Target, a cupin domain-containing protein from Actinomycetota: MYSEPLRALRARSLASPAANFQGAVRNHHVTEGKTELEVLSVWFPAGGRTNSHAHTADQVLVVTEGEIAVGIGTDRYLLRPGEMIVIPPNVWHWHGATPHSDGCHLSIKLTTPTDWGAPPAGDQVEFDAYDDWASWLQGAGG

Starting binder, a 113-residue nanobody, numbered sequentially rather than by an antibody scheme: QVQLVESGGGLVQPGRSLRLSCAASGYGVEINLAAWYRQAPGKQRELVASINNRDKIDYADSVKGRFTISRDNGKNTVYLQMNSLKPEDTAVYYCNVWDPSYWGQGTQVTVSS

In silico complex, binder last:
Amino acid sequence: MYSEPLRALRARSLASPAANFQGAVRNHHVTEGKTELEVLSVWFPAGGRTNSHAHTADQVLVVTEGEIAVGIGTDRYLLRPGEMIVIPPNVWHWHGATPHSDGCHLSIKLTTPTDWGAPPAGDQVEFDAYDDWASWLQGAGG
Amino acid sequence: QVQLVESGGGLVQPGRSLRLSCAASGYGVEINLAAWYRQAPGKQRELVASINNRDKIDYADSVKGRFTISRDNGKNTVYLQMNSLKPEDTAVYYCNVWDPSYWGQGTQVTVSS
Repeated sequence: MYSEPLRALRARSLASPAANFQGAVRNHHVTEGKTELEVLSVWFPAGGRTNSHAHTADQVLVVTEGEIAVGIGTDRYLLRPGEMIVIPPNVWHWHGATPHSDGCHLSIKLTTPTDWGAPPAGDQVEFDAYDDWASWLQGAGG
Repeated sequence: QVQLVESGGGLVQPGRSLRLSCAASGYGVEINLAAWYRQAPGKQRELVASINNRDKIDYADSVKGRFTISRDNGKNTVYLQMNSLKPEDTAVYYCNVWDPSYWGQGTQVTVSS
């Protein structure tokens, strides 16, 4: 039974594996691999983010604290608490906090493999633009 | 349905080496991101090393230059070579693989003269 408030779960969080994340990202695996659904709560410090990756199942991100930036190809999303995005299978993306404030999202997907390799040529553009946040923000359509 | 088994821990003197192994088995096992964590008595579990499916590797500063993470795709196994062991490396070492998060039961490493 998973019935604790998400904020209480941060105290039990672990540092995310740094091979696939930038910044001191922390996570808690709510379902602990025991169900068909993978449910993670992920805390990003300001400037913290995932590397680009793809899943073989739909992934739902629900923002619970702060703002979360999501990059998918040339599409740019800035999400606030209570907002969500569904990322389709095999779509390369990244997500994380803004450079200026912490953020937290819930990640929900089927328990499926993640590819953390290099995306197809051209899909890295939004990751590079994150390093120039002012430019990235102008393109997010807000 | 995925099981991780750590092995290779033990009691050793400072300056010696140990090699930890983490064997993953089960239906549909694929190691895309693996990590070693450790937990000393009275401390929180901390990340030691990670490796992804493209061999990008990261280490905690406290072990950099002494520990080496590696993987063997044919055996679904991740390794941690621990050289120049120090008393502060004493901990239970846990293997973790992602998607989803599976944990082993841990293997004790004790470095004591």

The site has three main parts. The target's stretch from Leu14 to Phe21 lies across the nanobody's framework and CDRs, with its Pro17 surrounded by binder side chains. A target loop from Thr111 to Gly117 meets all three CDRs, and target Asn27, His29 and Glu38 face CDR3. All structures and outcomes here are computed predictions, with no experiment behind them.

S101G in the binder's CDR3: predicted binding is about level with the starting design. Ser101 rests against target His29, which glycine only grazes, while binder Asn53 picks up contact with target Trp116. The serine seems to contribute little in this setting. The starting design remains the running best.

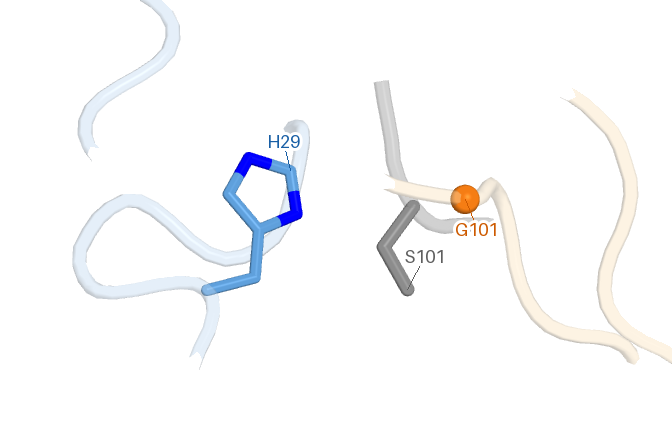
S101G beside target His29, with the old side chain in gray, the new one in orange and target residues in blue. In every panel, a dashed line is a polar contact in that particular model; the discussion ignores those that don't recur across predictions.

Once D99V is in the sequence, predicted affinity is far lower. In CDR3, Asp99 forms a salt bridge with target Lys109 and hydrogen-bonds to target Thr114, although it sits near the like-charged Glu38. Valine can make neither side-chain bond, and the variant has no reliable docked position. Those polar interactions probably outweigh any repulsion, and Asp99 stays.

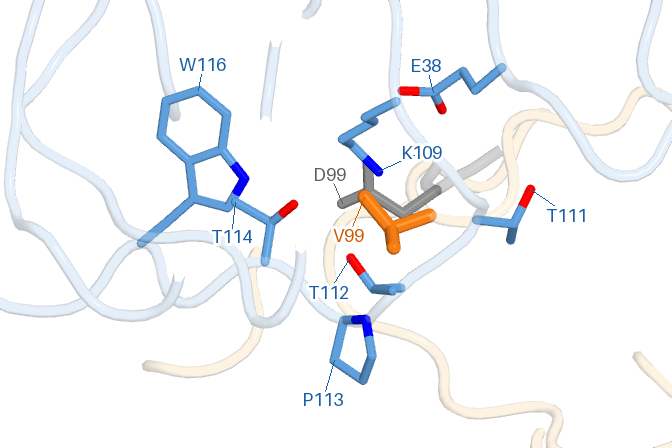
D99V among target Glu38, Lys109, Thr111 to Thr114 and Trp116.

Carrying N52M, the binder is expected to attach much less firmly. Asn52 in CDR2 hydrogen-bonds to target Asn20, and with methionine the complex cannot be modelled with confidence. A longer, nonpolar side chain plausibly forfeits that bond and crowds its neighbours, so the replacement is dropped.

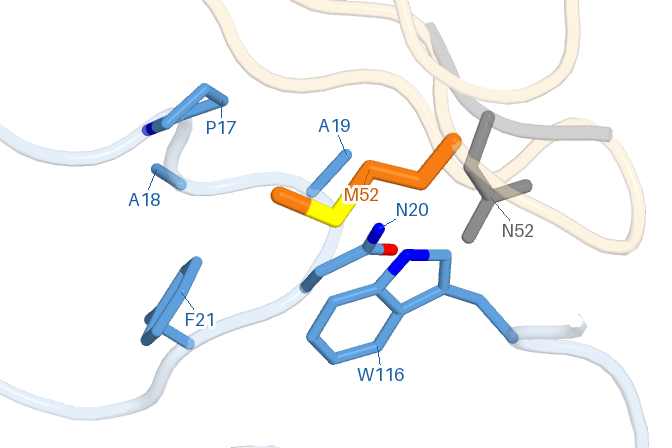
N52M near target Pro17 to Phe21 and Trp116, with the variant laid onto the earlier design's pose.

The next replacement is D58A, and the result is a tighter predicted binder than the running best. Both residues at this CDR2 position touch target Ala18. Elsewhere, binder Leu47 gains contact with target Ala15, and binder Asn32 stops packing against target Thr114. A likely explanation is that a methyl group suits the small, nonpolar Ala18 better than a carboxylate, which must shed water without a charged partner. D58A is carried forward.

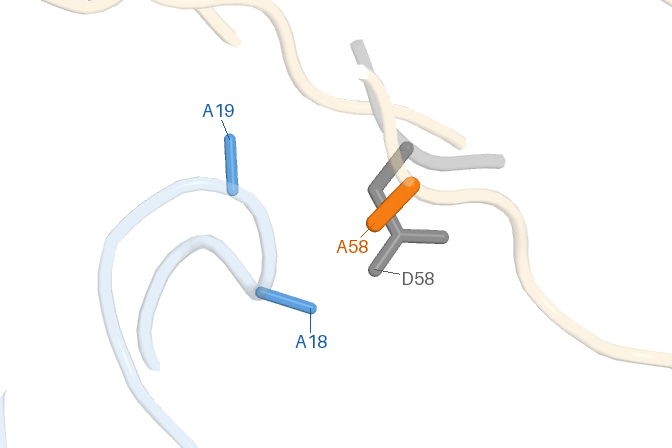
D58A next to target Ala18 and Ala19.

With P100G included, the binder is predicted to outbind the running best. Pro100 in CDR3 leans on target Thr111, whereas glycine only brushes that residue and target Glu32, Gly33 and Glu38. The gains are elsewhere: binder Asp99 hydrogen-bonds to the backbone of target Thr114, binder Ser101 bonds to target His29, and binder Asn32 recovers its packing. Removing the rigid proline ring may let the loop position its polar groups better. P100G joins D58A.

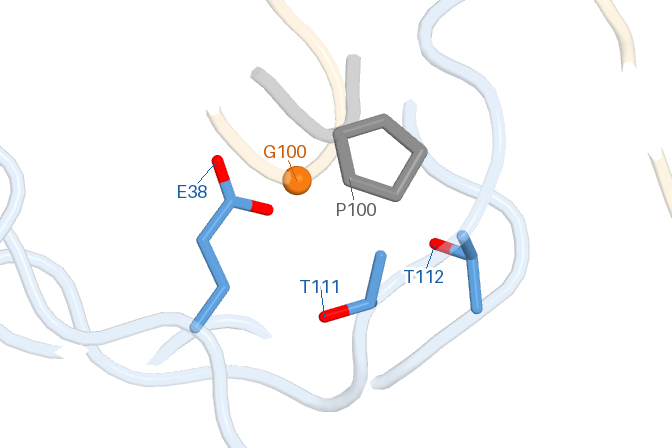
P100G with target Glu38, Thr111 and Thr112.

D99G on the binder: modelled binding is sharply down against the running best. Asp99 now lies against target Pro113 and Thr114, bonding to the threonine's side chain and backbone, while glycine merely skims target Pro17 and Asn27. Binder Trp98 also leaves target Pro17, Phe21 and Asn27 for Pro113. New hydrogen bonds from binder Asn52 and Ser101 do not compensate. Together with the valine result, this suggests that aspartate helps organize CDR3, and it is retained.

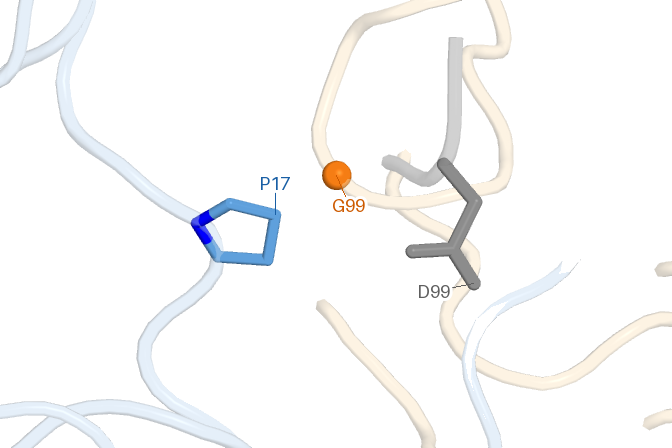
D99G near target Pro17, with the old binder laid onto the new pose.

Once L33F and A58V are in the sequence, computed affinity is far lower. Leu33 in CDR1 fits against target Pro17, Asn20 and Trp116, and binder Ala58 against target Ala18. The variant yields no dependable pose. Both replacements add bulk, so crowding is plausible, but either could be responsible. Neither is kept.

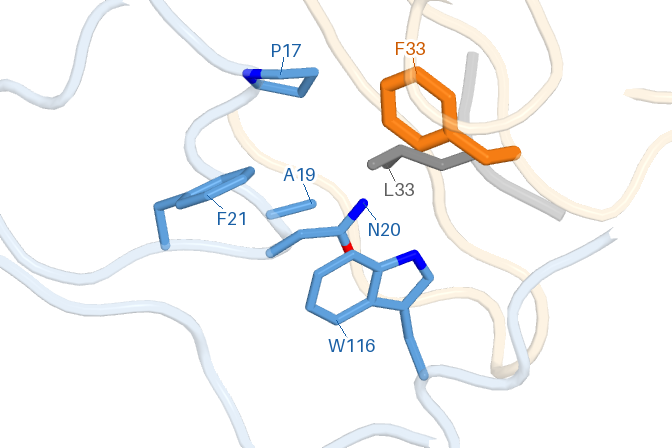
L33F among target Pro17, Ala19, Asn20, Phe21 and Trp116.

Carrying A35Q, the binder is predicted to hold the target far less firmly. Ala35, at the end of CDR1, sits directly against target Pro17, and with glutamine no convincing complex emerges. There is probably too little room for a long polar side chain beside that ring. Alanine stays.

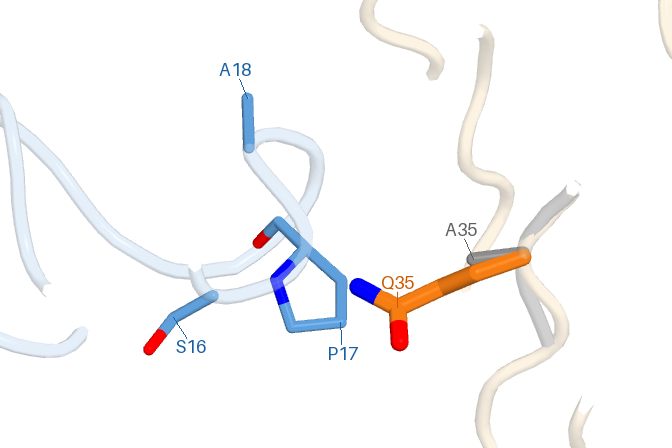
A35Q by target Ser16, Pro17 and Ala18, with the variant laid onto the earlier design's pose.

S50A comes next, and it gives a much looser predicted binder than the running best. Ser50 in CDR2 touches target Pro17 and hydrogen-bonds to the backbone of target Ala18 and Ala19. Alanine keeps the proline contact but has no hydroxyl for the bonds. Binder Ala35 and Arg54 also lose contacts, though CDR3 gains some. The hydroxyl appears to anchor this stretch of target backbone, and Ser50 is kept.

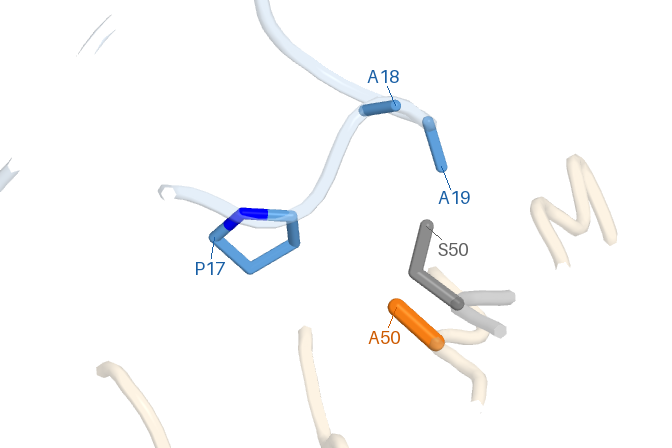
S50A facing target Pro17, Ala18 and Ala19.

As long as W98N and S101A are included, the binder is expected to fall far short of the running best. Trp98 in CDR3 spreads over target Pro17, Phe21, Asn27 and Leu40, while asparagine finds no lasting partner. Binder Ala101 cannot keep serine's hydrogen bond to target His29, and binder Asp99 loses part of its hold too. Losing the aromatic surface is probably costly, but this variant cannot separate the two replacements. Both are discarded.

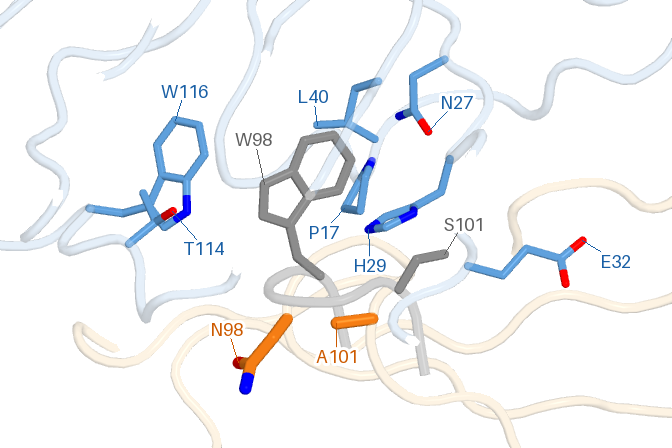
W98N and S101A with target residues including Pro17, Asn27, His29 and Leu40.

V29L and L33D in the binder's CDR1: predicted binding is up on the running best. Position 29 has no consistent target contact with either residue. At position 33, leucine's packing against target Pro17, Asn20 and Trp116 gives way to hydrogen bonds with Asn20 and Trp116, whose amide and indole NH groups suit a carboxylate. Binder Asn52 and Asn53 gain contacts with target Trp116 and Asp115, respectively, while binder Asn32 and Ala35 lose theirs. The contacts point toward L33D, although it is never tried alone. Both replacements enter the running best.

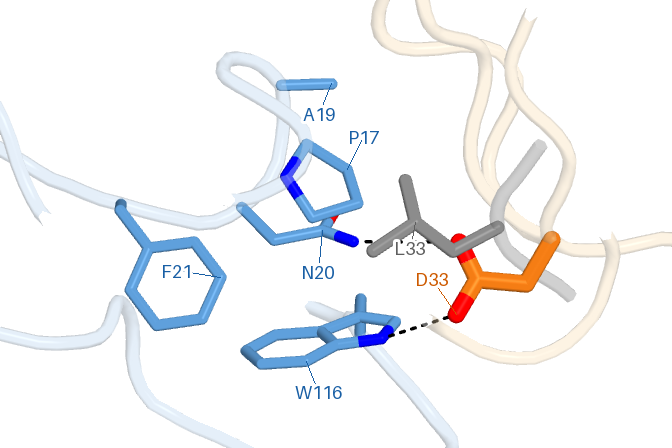
L33D among target Pro17, Ala19, Asn20, Phe21 and Trp116.

Once G28S and A58D are in the sequence, expected affinity is lower. Position 28 in CDR1 makes no stable contact before or after. Binder Asp58 touches target Ala18 and Ala19 just as alanine does, but puts charge back on that nonpolar patch. Binder Asp33 loses its hydrogen bonds, although binder Asn32 and Asp99 gain bonds to target Thr114. The earlier D58A result makes position 58 the likelier cause. Neither replacement is kept.

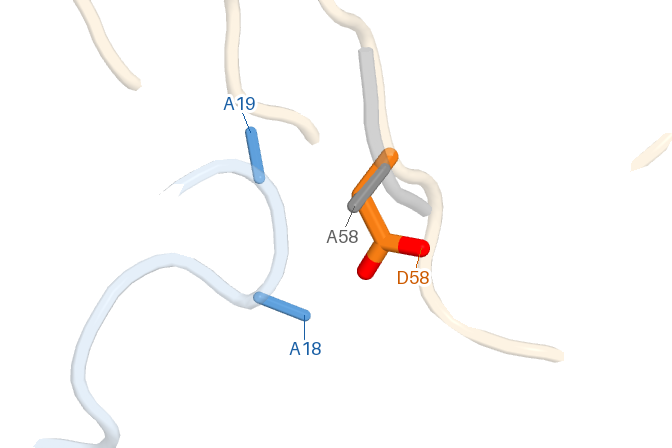
A58D next to target Ala18 and Ala19.

Carrying S101G, the running best is now predicted to attach less firmly. Binder Ser101 here hydrogen-bonds to target His29 and Glu38, whereas glycine makes only glancing contact with target His29 and Gly33. The same replacement is neutral in the starting design, where serine lacks those bonds, so its value apparently depends on how the surrounding loop sits. Serine stays.

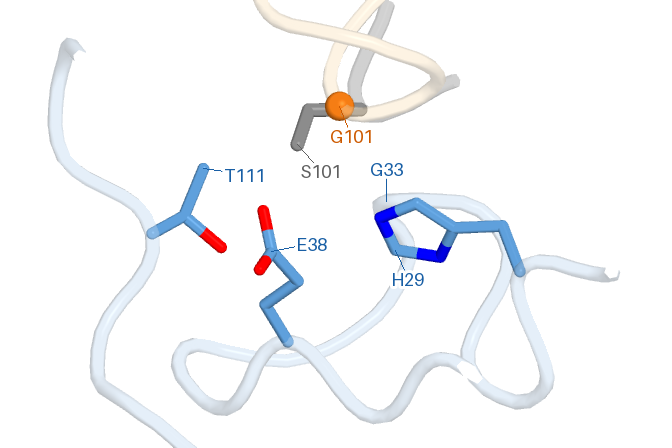
S101G with target His29, Gly33, Glu38 and Thr111.

The next variant pairs R54K with A58D, and it is modelled as a looser binder than the running best. In CDR2, lysine preserves arginine's salt bridge to target Asp115 and trades contact with target Gly117 for a bond to the backbone of Trp116. Binder Asp58 still meets target Ala18 and Ala19, and the bonds from binder Asp33 disappear again. The lysine looks conservative, but its own effect is unresolved. The pair is dropped.

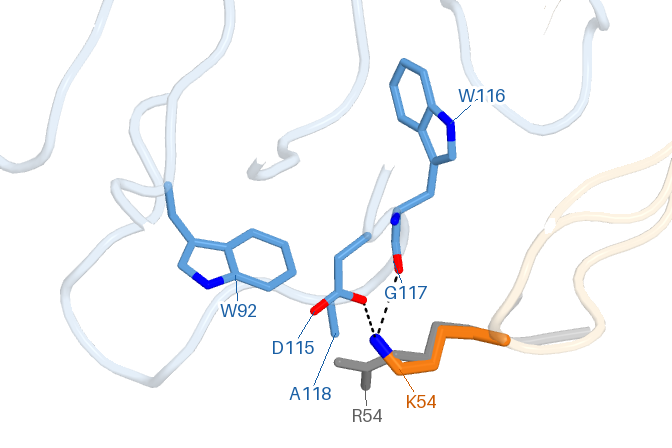
R54K near target Trp92 and Asp115 to Ala118.

With both A58D and S101G included, the binder is predicted to underperform the running best by a wide margin. Binder position 58 keeps target Ala18 but loses Ala19, and glycine gives up the bonds to target His29 and Glu38. Binder Leu47 also loses packing, and binder Ser50 its bond to target Ala18. Weakening separate parts of the interface seems to compound the cost, and the running best stands.

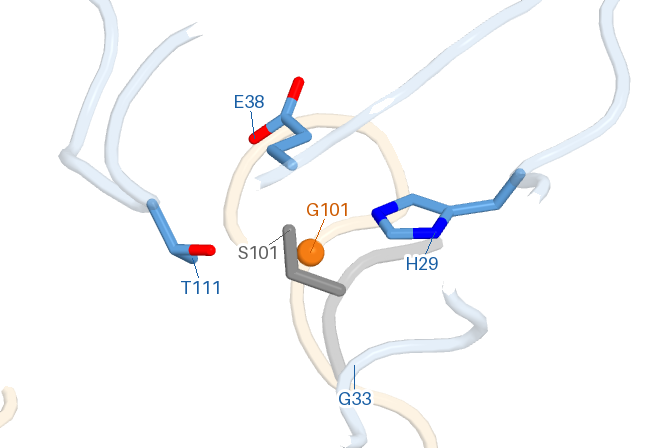
S101G shown with target His29, Gly33, Glu38 and Thr111.

A58D alone on the binder: computed binding is down against the running best. Aspartate touches target Ala18 but no longer Ala19. Binder Asp33 loses its hydrogen bonds and binder Leu47 its contact with target Ala15, despite new bonds to target Thr114 elsewhere. A58D is therefore enough to cause a decline like those seen when it accompanies G28S or R54K. Alanine is retained.

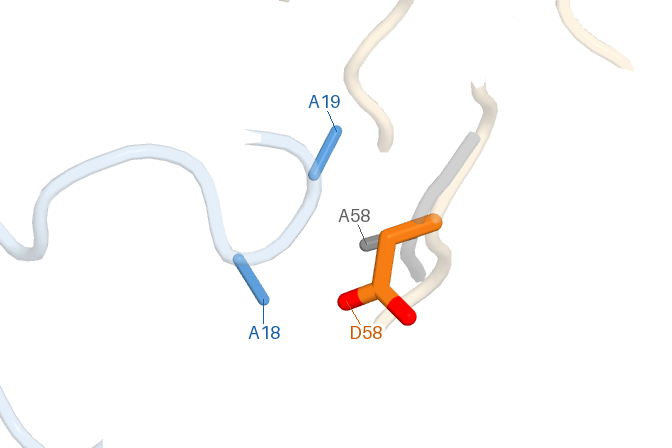
A58D facing target Ala18 and Ala19.

The best design overall carries V29L, L33D, D58A and P100G. It is predicted to bind far better than the start, and its interface is modelled with confidence.

Final sequence: QVQLVESGGGLVQPGRSLRLSCAASGYGLEINDAAWYRQAPGKQRELVASINNRDKIAYADSVKGRFTISRDNGKNTVYLQMNSLKPEDTAVYYCNVWDGSYWGQGTQVTVSS

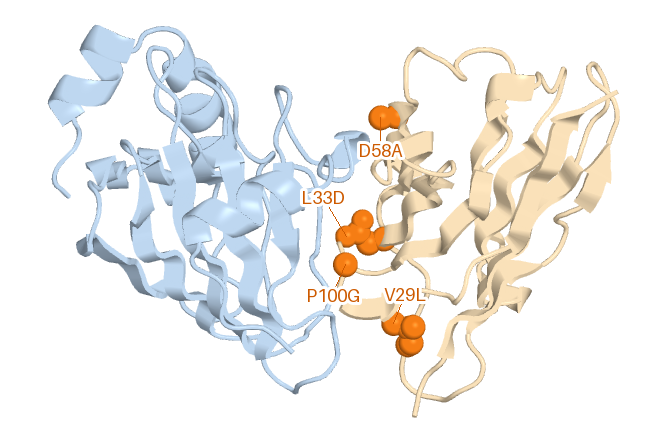
The whole final complex, with the target in pale blue, the binder in pale orange and side chains that differ from the start as orange spheres.

Along the target's Leu14 to Ala19 stretch, the predictions favor a close, mostly nonpolar fit. Binder Tyr37, Arg45 and Trp103 cover Leu14, and binder Leu47 lies against Ala15, Pro17 and Ala18, though none of these framework residues is varied. The binder does best with a small residue at 35, a serine hydroxyl at 50 to meet the target backbone, and alanine at 58.

Around target Asn20, Asp115 and Trp116, they favor polar partners: binder Asp33 (tried only alongside Leu29), Asn52, Asn53 and a positive charge at 54. In CDR3 they favor Trp98, Asp99, a flexible Gly100 and a Ser101 that reaches target His29 and Glu38. The partners of the first two are less certain, since in the final model Trp98 lies on target Thr111 to Pro113 and Asp99 bonds to target Asn27.

For predicted affinity, avoid aspartate at binder position 58, glutamine at 35, methionine at 52, and removing the polar side chains at 50, 99 or, in the final loop, 101. Treat L33F, A58V and W98N as suspect too, bearing in mind that each is seen only alongside another replacement.